Editing an antibody Fv against NrdH-redoxin

The target is NrdH-redoxin from Thermoplasmata.

Target sequence: MLRTDEVLSAKPLGEDGFSTGSSKVVIYTSEGCPWCARTKQYLKSKGVSFKEINVSKNPAAIQDMIRVSGQTGTPVTVIKGQAVVGFDTARLDALLG

Starting heavy and light chains, each numbered sequentially: VH: EVQLVESGGGLIQPGGSLRLSCVVSGFTVSSYYMSWIRQAPGKGLEWVSVIARDGYTLYADSVKGRFTISRDSSQNTLYLQMNSLRAEDTAVYYCARFEDYFDAWGQGTLVTVSS VL: DIQMTQSPSPLSASVGDRVTITCQASQDILKFVNWYQQKPGKAPKLLIHDATKLQAGVPSRFSGSGSGTDFTFTISSLQPEDIATYYCQQDHSFRATFGGGTKVEIK

Predicted starting complex, target first:
Amino acid sequence: MLRTDEVLSAKPLGEDGFSTGSSKVVIYTSEGCPWCARTKQYLKSKGVSFKEINVSKNPAAIQDMIRVSGQTGTPVTVIKGQAVVGFDTARLDALLG
Amino acid sequence: EVQLVESGGGLIQPGGSLRLSCVVSGFTVSSYYMSWIRQAPGKGLEWVSVIARDGYTLYADSVKGRFTISRDSSQNTLYLQMNSLRAEDTAVYYCARFEDYFDAWGQGTLVTVSS
Amino acid sequence: DIQMTQSPSPLSASVGDRVTITCQASQDILKFVNWYQQKPGKAPKLLIHDATKLQAGVPSRFSGSGSGTDFTFTISSLQPEDIATYYCQQDHSFRATFGGGTKVEIK
């Protein structure tokens, strides 16, 4: 389980890096979520590596998802410390560079 | 065989409340994203609300705070609680199953809100 | 929300004509457009999903094309039973939106 603070640290970062030495893309998903599947497929098509946290299988992760996104709907994609709620290709593209 | 049957529509005065029901068969109501979609007389289709498999809900801005989507898996039924009804809520209300697209719809139930 | 602008509306055509209906999304929605047929007094019926994919049991005279923002629905040879209103709908967003509809009438 990825802790939200490993991805969404408030540390002043210039690039996509964090104090742990790497910038990660994390996606919070739930079971049977069509937009979660679409988001993962989209990220793969862009050559983006990501960690998946399935909140149906790990309910404790819901608190982290709420902290970073302010809501409980999946998917939530965290890129460079920012949460993208839902399948939002414009927002994903902007954050991926 | 997949079936969805709506009920609970009728004539109501502005400010009133109604609860719509959608009894489903051929699948379990909690196994799919389920939506309410409405159509005012002579007008187009408007999405109203969705409930996800995990219970997450979302509403169109025009109904947020007044309508509540819910379900009861033991009765295999989707609900729409409609409060503070307005004339512009007059429509046929459809329930629909979402499996990457709205692949199954009920016949609709008419809600008329008028003085 | 993503707006879907559908044209023409209404549309009159003769039996046997090719009918083309277009839909424009307010942003790039990739392939996530579906097309529905609605006959008077009936619920909508899904004909095409993911811009181009025909639902099982739907006649081959129906087709769809496009990606991004511009999508087209075509009836290759209009039949009397195709009198209906047709809707495009996007589900790129969780908040589904529909086009305004195209009522197809026989001249």

Every structure and every effect described here comes from a computer prediction, and none has been measured.

What does heavy p.Tyr33Arg do to the starting design? Predicted binding is greatly reduced. Heavy Tyr33, in CDR-H1, lies against target Cys33, Pro34 and Trp35, whereas the arginine design cannot be placed reliably on the target. A flexible, charged side chain is probably a poor substitute for an aromatic ring on this largely nonpolar patch.

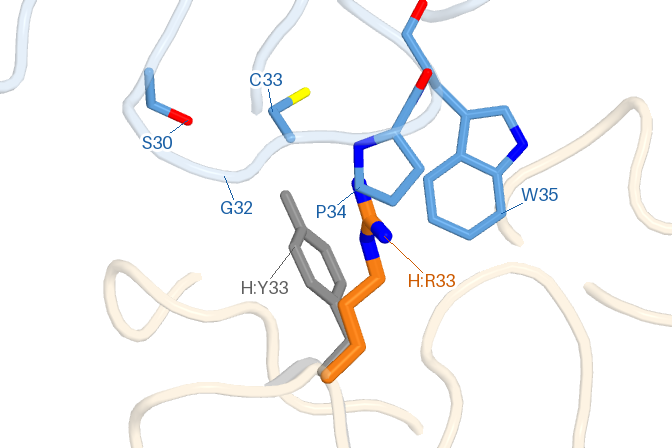
Heavy p.Tyr33Arg is laid onto the parent's pose near target Cys33, Pro34 and Trp35, with the old side chain gray, the new one orange and the target's residues blue. Only one of the repeated predictions is pictured each time, with dashes for its possible hydrogen bonds; a bond that most other predictions lack is treated as absent in the text.

What happens when heavy p.Tyr33Arg is paired with heavy p.Asp54Leu? This design is also a far poorer predicted binder than the parent sequence, with no dependable pose. Heavy Asp54, in CDR-H2, only grazes target Ser30. Since the arginine alone causes a large loss, the pair says little about the leucine.

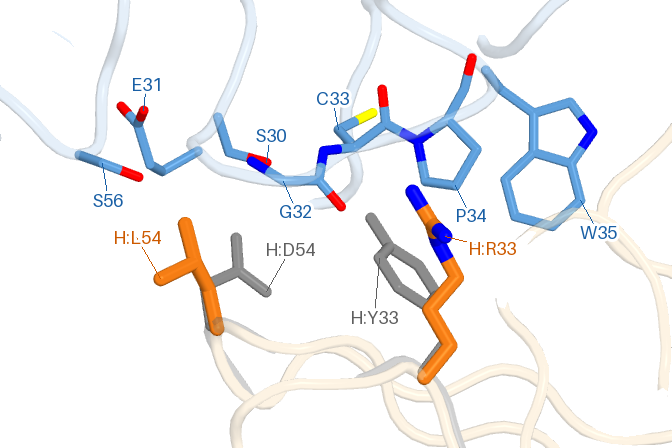
Heavy p.Tyr33Arg and p.Asp54Leu are laid onto the parent's pose near target Ser30, Cys33, Pro34 and Trp35.

How do heavy p.Asp54Glu and p.Phe98Trp fare together? Predicted affinity decreases sharply, and the pose becomes uncertain. The first edit lengthens an acid at the edge of the interface. The second enlarges a CDR-H3 ring that rests on target Pro34 and Trp35. Crowding there is plausible, but neither edit is tested alone.

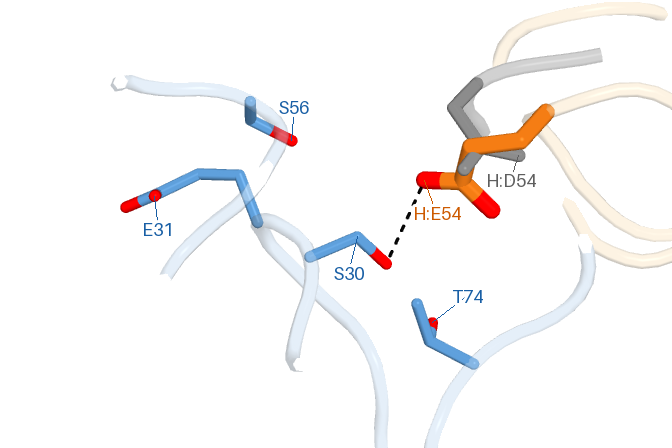
Heavy p.Asp54Glu is shown with target Ser30, Glu31, Ser56 and Thr74.

What is the effect of light p.Leu30Lys? Predicted binding is much weaker. Light Leu30, in CDR-L1, sits against target Tyr42 and Phe87, while the lysine design has no trustworthy placement. Those aromatic rings likely suit a compact hydrophobic neighbor better than a charged one that prefers water.

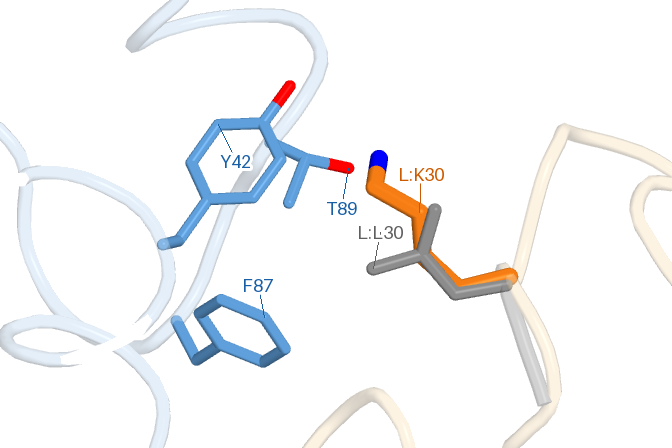
Light p.Leu30Lys is laid onto the parent's pose near target Tyr42, Phe87 and Thr89.

What follows from heavy p.Tyr56Ser? Predicted binding is reduced. Heavy Tyr56, in CDR-H2, covers target loop residues Thr72 and Gly73, which serine hardly reaches. Light Phe94 gains a contact with target Gly86, but this apparently does not make up for the missing ring.

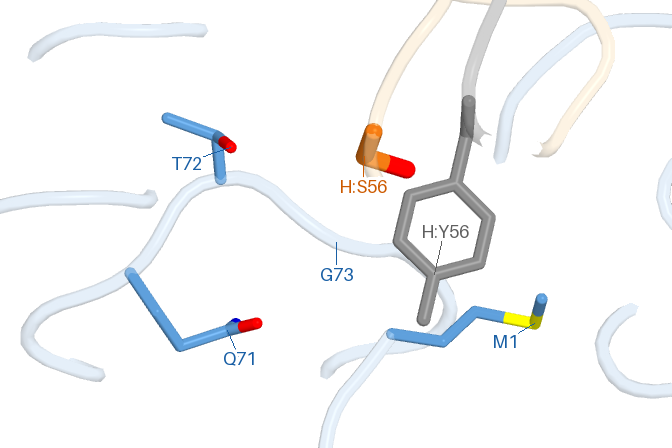
Heavy p.Tyr56Ser is shown with target Gln71, Thr72 and Gly73.

How does light p.Phe32Tyr compare? It is a better predicted binder and becomes the parent sequence. Both rings at this CDR-L1 position lie against target Arg38 and Phe87, so the contacts do not explain the gain. The added hydroxyl may suit the partly polar surroundings, though no new hydrogen bond is seen.

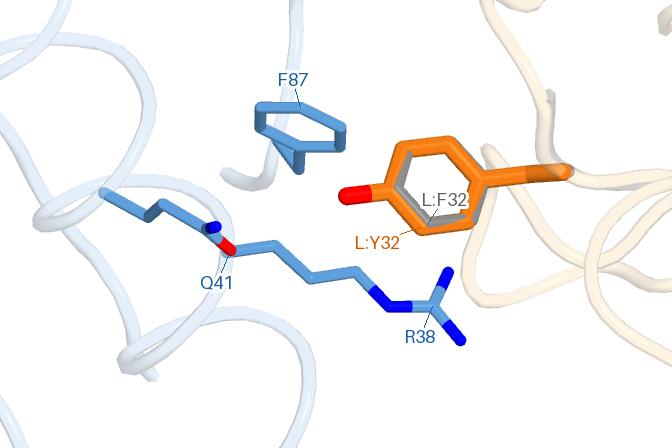
Light p.Phe32Tyr is shown with target Arg38, Gln41 and Phe87.

What does light p.Tyr32Trp do at the same position? Predicted affinity decreases greatly, and no reliable pose emerges. The space beside target Arg38 and Phe87 accepts phenylalanine or tyrosine, which suggests that the fused rings of tryptophan are too large or differently shaped.

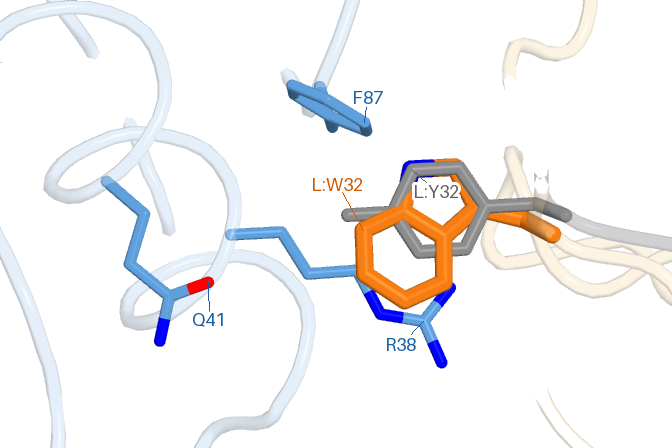
Light p.Tyr32Trp is shown with target Arg38, Gln41 and Phe87.

What comes of light p.Asp91Arg? Predicted binding is far weaker. Light Asp91, in CDR-L3, forms a salt bridge with target Arg38, along with hydrogen bonds to target Trp35 and Arg38 that involve backbone atoms. The edited design cannot be positioned with confidence, probably because it replaces an attraction with two positive charges side by side.

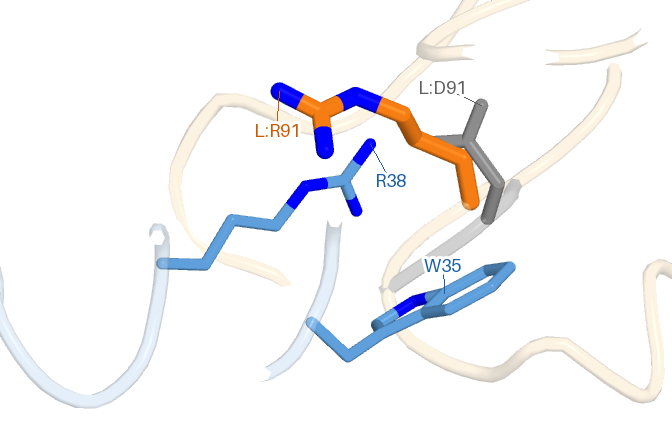
Light p.Asp91Arg is laid onto the parent's pose near target Trp35 and Arg38.

How does a design with heavy p.Tyr33Leu and p.Tyr56Asn behave? It is a much poorer predicted binder, and its placement is uncertain. It gives up one ring against target Cys33, Pro34 and Trp35 and another against target Thr72 and Gly73. Earlier replacements at each position also lower predicted binding, so both edits may contribute, in unknown shares.

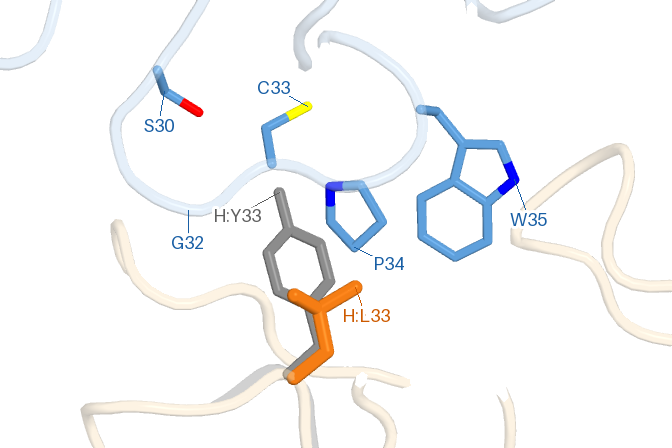
Heavy p.Tyr33Leu is laid onto the parent's pose near target Cys33, Pro34 and Trp35.

What about light p.Tyr32Gly with light p.Phe94Tyr? Predicted binding is strongly reduced, with no credible pose. Glycine removes the side chain that meets target Arg38 and Phe87. Tyrosine adds a hydroxyl to a CDR-L3 ring that, in this parent sequence, touches target Trp35 and Pro75. Either lost packing or a buried polar group could be responsible.

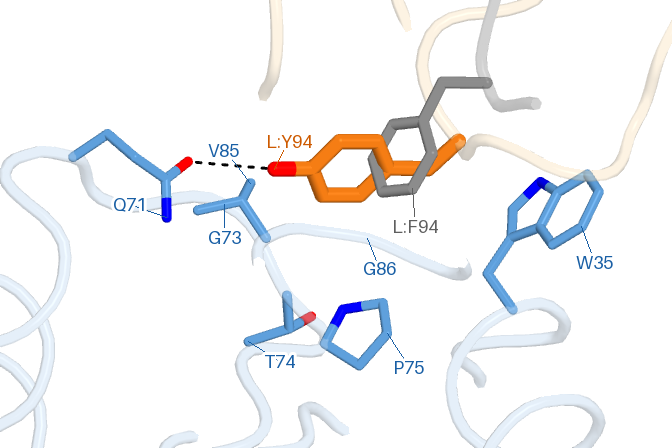
Light p.Phe94Tyr is shown with target Trp35, Pro75 and nearby residues.

What does light p.Leu30Trp change? Predicted affinity decreases. Tryptophan keeps the leucine's contacts with target Tyr42 and Phe87 and also reaches target Gln41, but elsewhere heavy Asp100, in CDR-H3, loses its salt bridge to target Arg38. The bulky ring may shift the interface enough that a local gain costs a more valuable interaction.

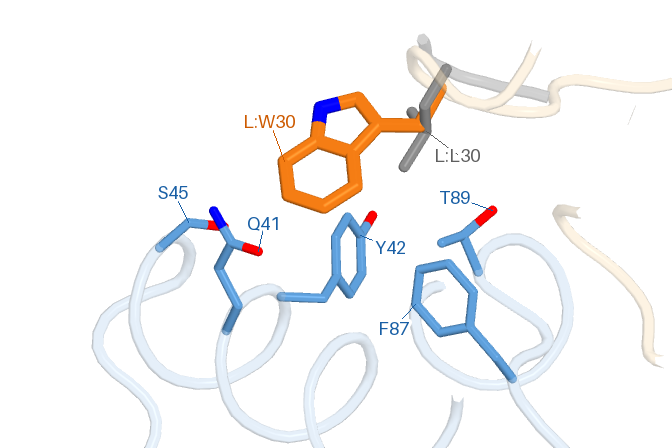
Light p.Leu30Trp is shown with target Gln41, Tyr42 and Phe87.

How does light p.Phe94Ile fare? Predicted binding is much stronger, and this design becomes the parent sequence. Phenylalanine touches target Trp35 and Pro75, while isoleucine keeps only the Trp35 contact, so added contacts cannot account for the result. A smaller, branched hydrophobic side chain may fit more comfortably beside the target's tryptophan.

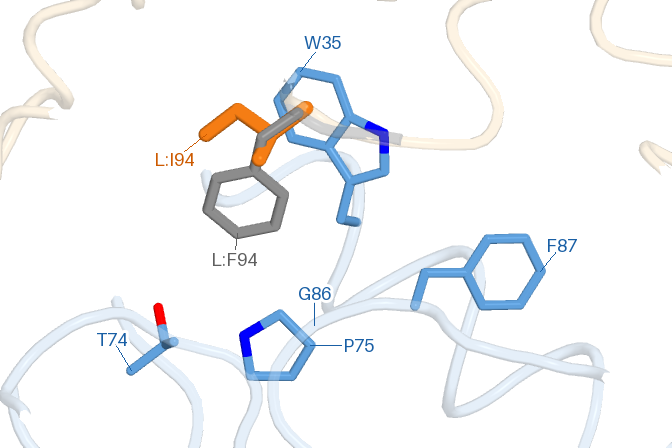
Light p.Phe94Ile is shown with target Trp35, Pro75 and Phe87.

What happens with heavy p.Asp100Tyr and light p.Asp91Met? Predicted affinity decreases steeply, and the pose is no longer dependable. In the parent sequence, each aspartate makes a salt bridge and a backbone hydrogen bond with target Arg38. Neutral replacements cannot pair with that charge, a likely reason for the loss, although their separate effects are unknown.

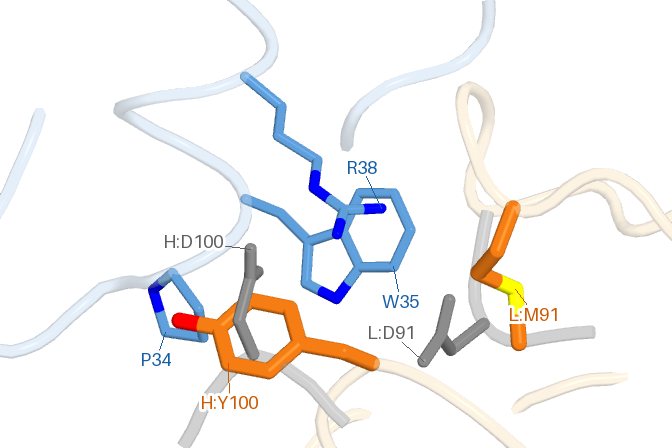
Heavy p.Asp100Tyr and light p.Asp91Met are shown with target Pro34, Trp35 and Arg38.

What do light p.His92Lys and p.Ser93Thr do together in CDR-L3? Predicted binding is improved, and both edits pass into the parent sequence. Like histidine, light Lys92 makes a backbone hydrogen bond to target Trp35, lies against target Phe87 and Thr89, and hydrogen bonds to that threonine. It adds a hydrogen bond to the backbone of target Phe87. Light residue 93 only brushes target Trp35 before and after, while heavy Arg53 newly touches target Glu31. The added bond may help, but neither edit can be credited alone.

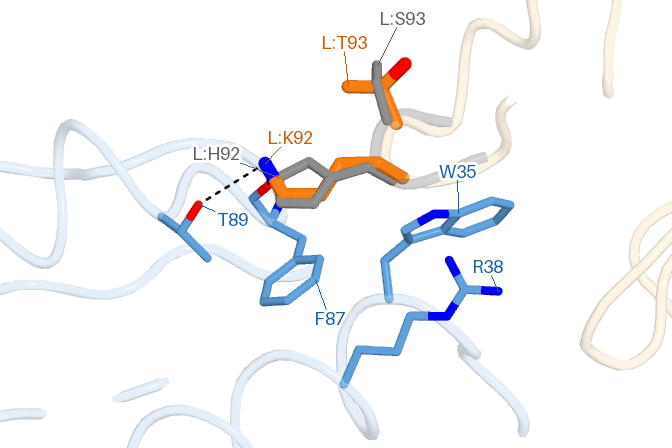
Light p.His92Lys and p.Ser93Thr are shown with target Trp35, Arg38, Phe87 and Thr89.

How does the combination of light p.Leu30Ile and p.Ile94Leu compare? It is a far poorer predicted binder. Light residue 30, which by now rests only on target Phe87, keeps that contact, and light residue 94 stays on target Trp35. The contacts therefore offer no explanation. Leucine and isoleucine differ in where they branch, so shape may matter at one or both sites.

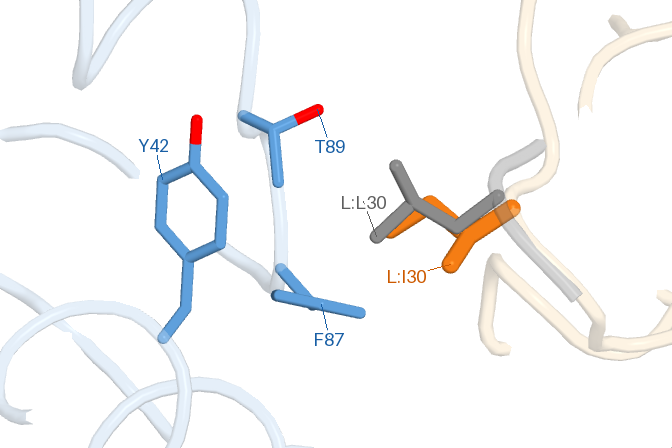
Light p.Leu30Ile is shown with target Tyr42, Phe87 and Thr89.

What results from heavy p.Arg53Glu? Predicted binding is greatly reduced. Heavy Arg53, in CDR-H2, lies against target Glu31 and Gly32, whereas glutamate keeps only the glycine contact. A shorter, negative side chain probably suits the neighboring target acid poorly, even though the arginine shows no salt bridge to it.

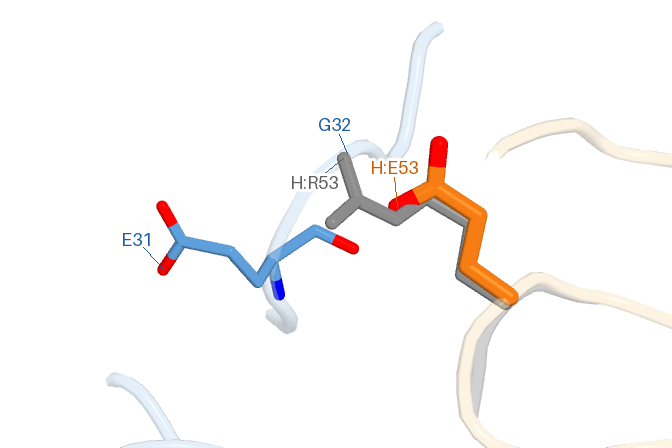
Heavy p.Arg53Glu is shown with target Glu31 and Gly32.

The best design overall carries light p.Phe32Tyr, p.His92Lys, p.Ser93Thr and p.Phe94Ile, with the heavy chain unchanged. Its predicted binding is much stronger than that of the starting design, and its interface is modelled with confidence.

Final sequences: VH: EVQLVESGGGLIQPGGSLRLSCVVSGFTVSSYYMSWIRQAPGKGLEWVSVIARDGYTLYADSVKGRFTISRDSSQNTLYLQMNSLRAEDTAVYYCARFEDYFDAWGQGTLVTVSS VL: DIQMTQSPSPLSASVGDRVTITCQASQDILKYVNWYQQKPGKAPKLLIHDATKLQAGVPSRFSGSGSGTDFTFTISSLQPEDIATYYCQQDKTIRATFGGGTKVEIK

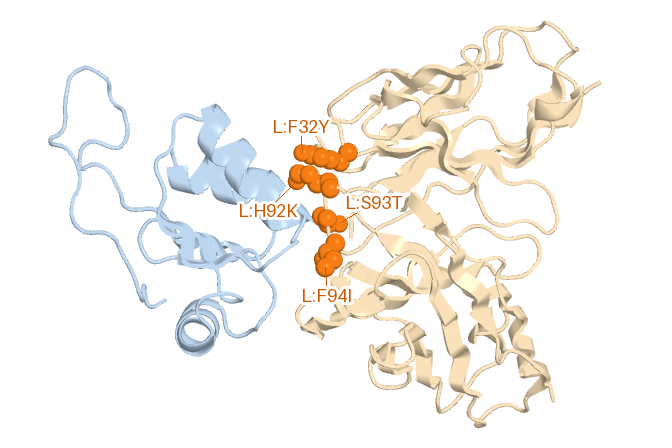
The final complex is shown with the target pale blue, the binder pale orange and the side chains that differ from the start as orange spheres.

The predictions favor a binder that surrounds target Pro34 and Trp35 with well-fitted side chains, namely aromatic rings at heavy 33 and 98 and isoleucine at light 94, and that meets target Arg38 with aspartates at heavy 100 and light 91. Around target Phe87 and Thr89, they favor leucine at light 30, tyrosine at light 32, and lysine at light 92 accompanied by threonine at light 93. On the target's loops, they favor heavy Tyr56 over Thr72 and Gly73, and heavy Arg53 beside Glu31.

They disfavor charged side chains at heavy 33 or light 30, charge reversal at light 91 or heavy 53, tryptophan at light 30 or 32, and a small replacement for heavy Tyr56. Even swaps between similar hydrophobic residues deserve caution, since touching the same target residues, or more of them, does not ensure stronger predicted binding.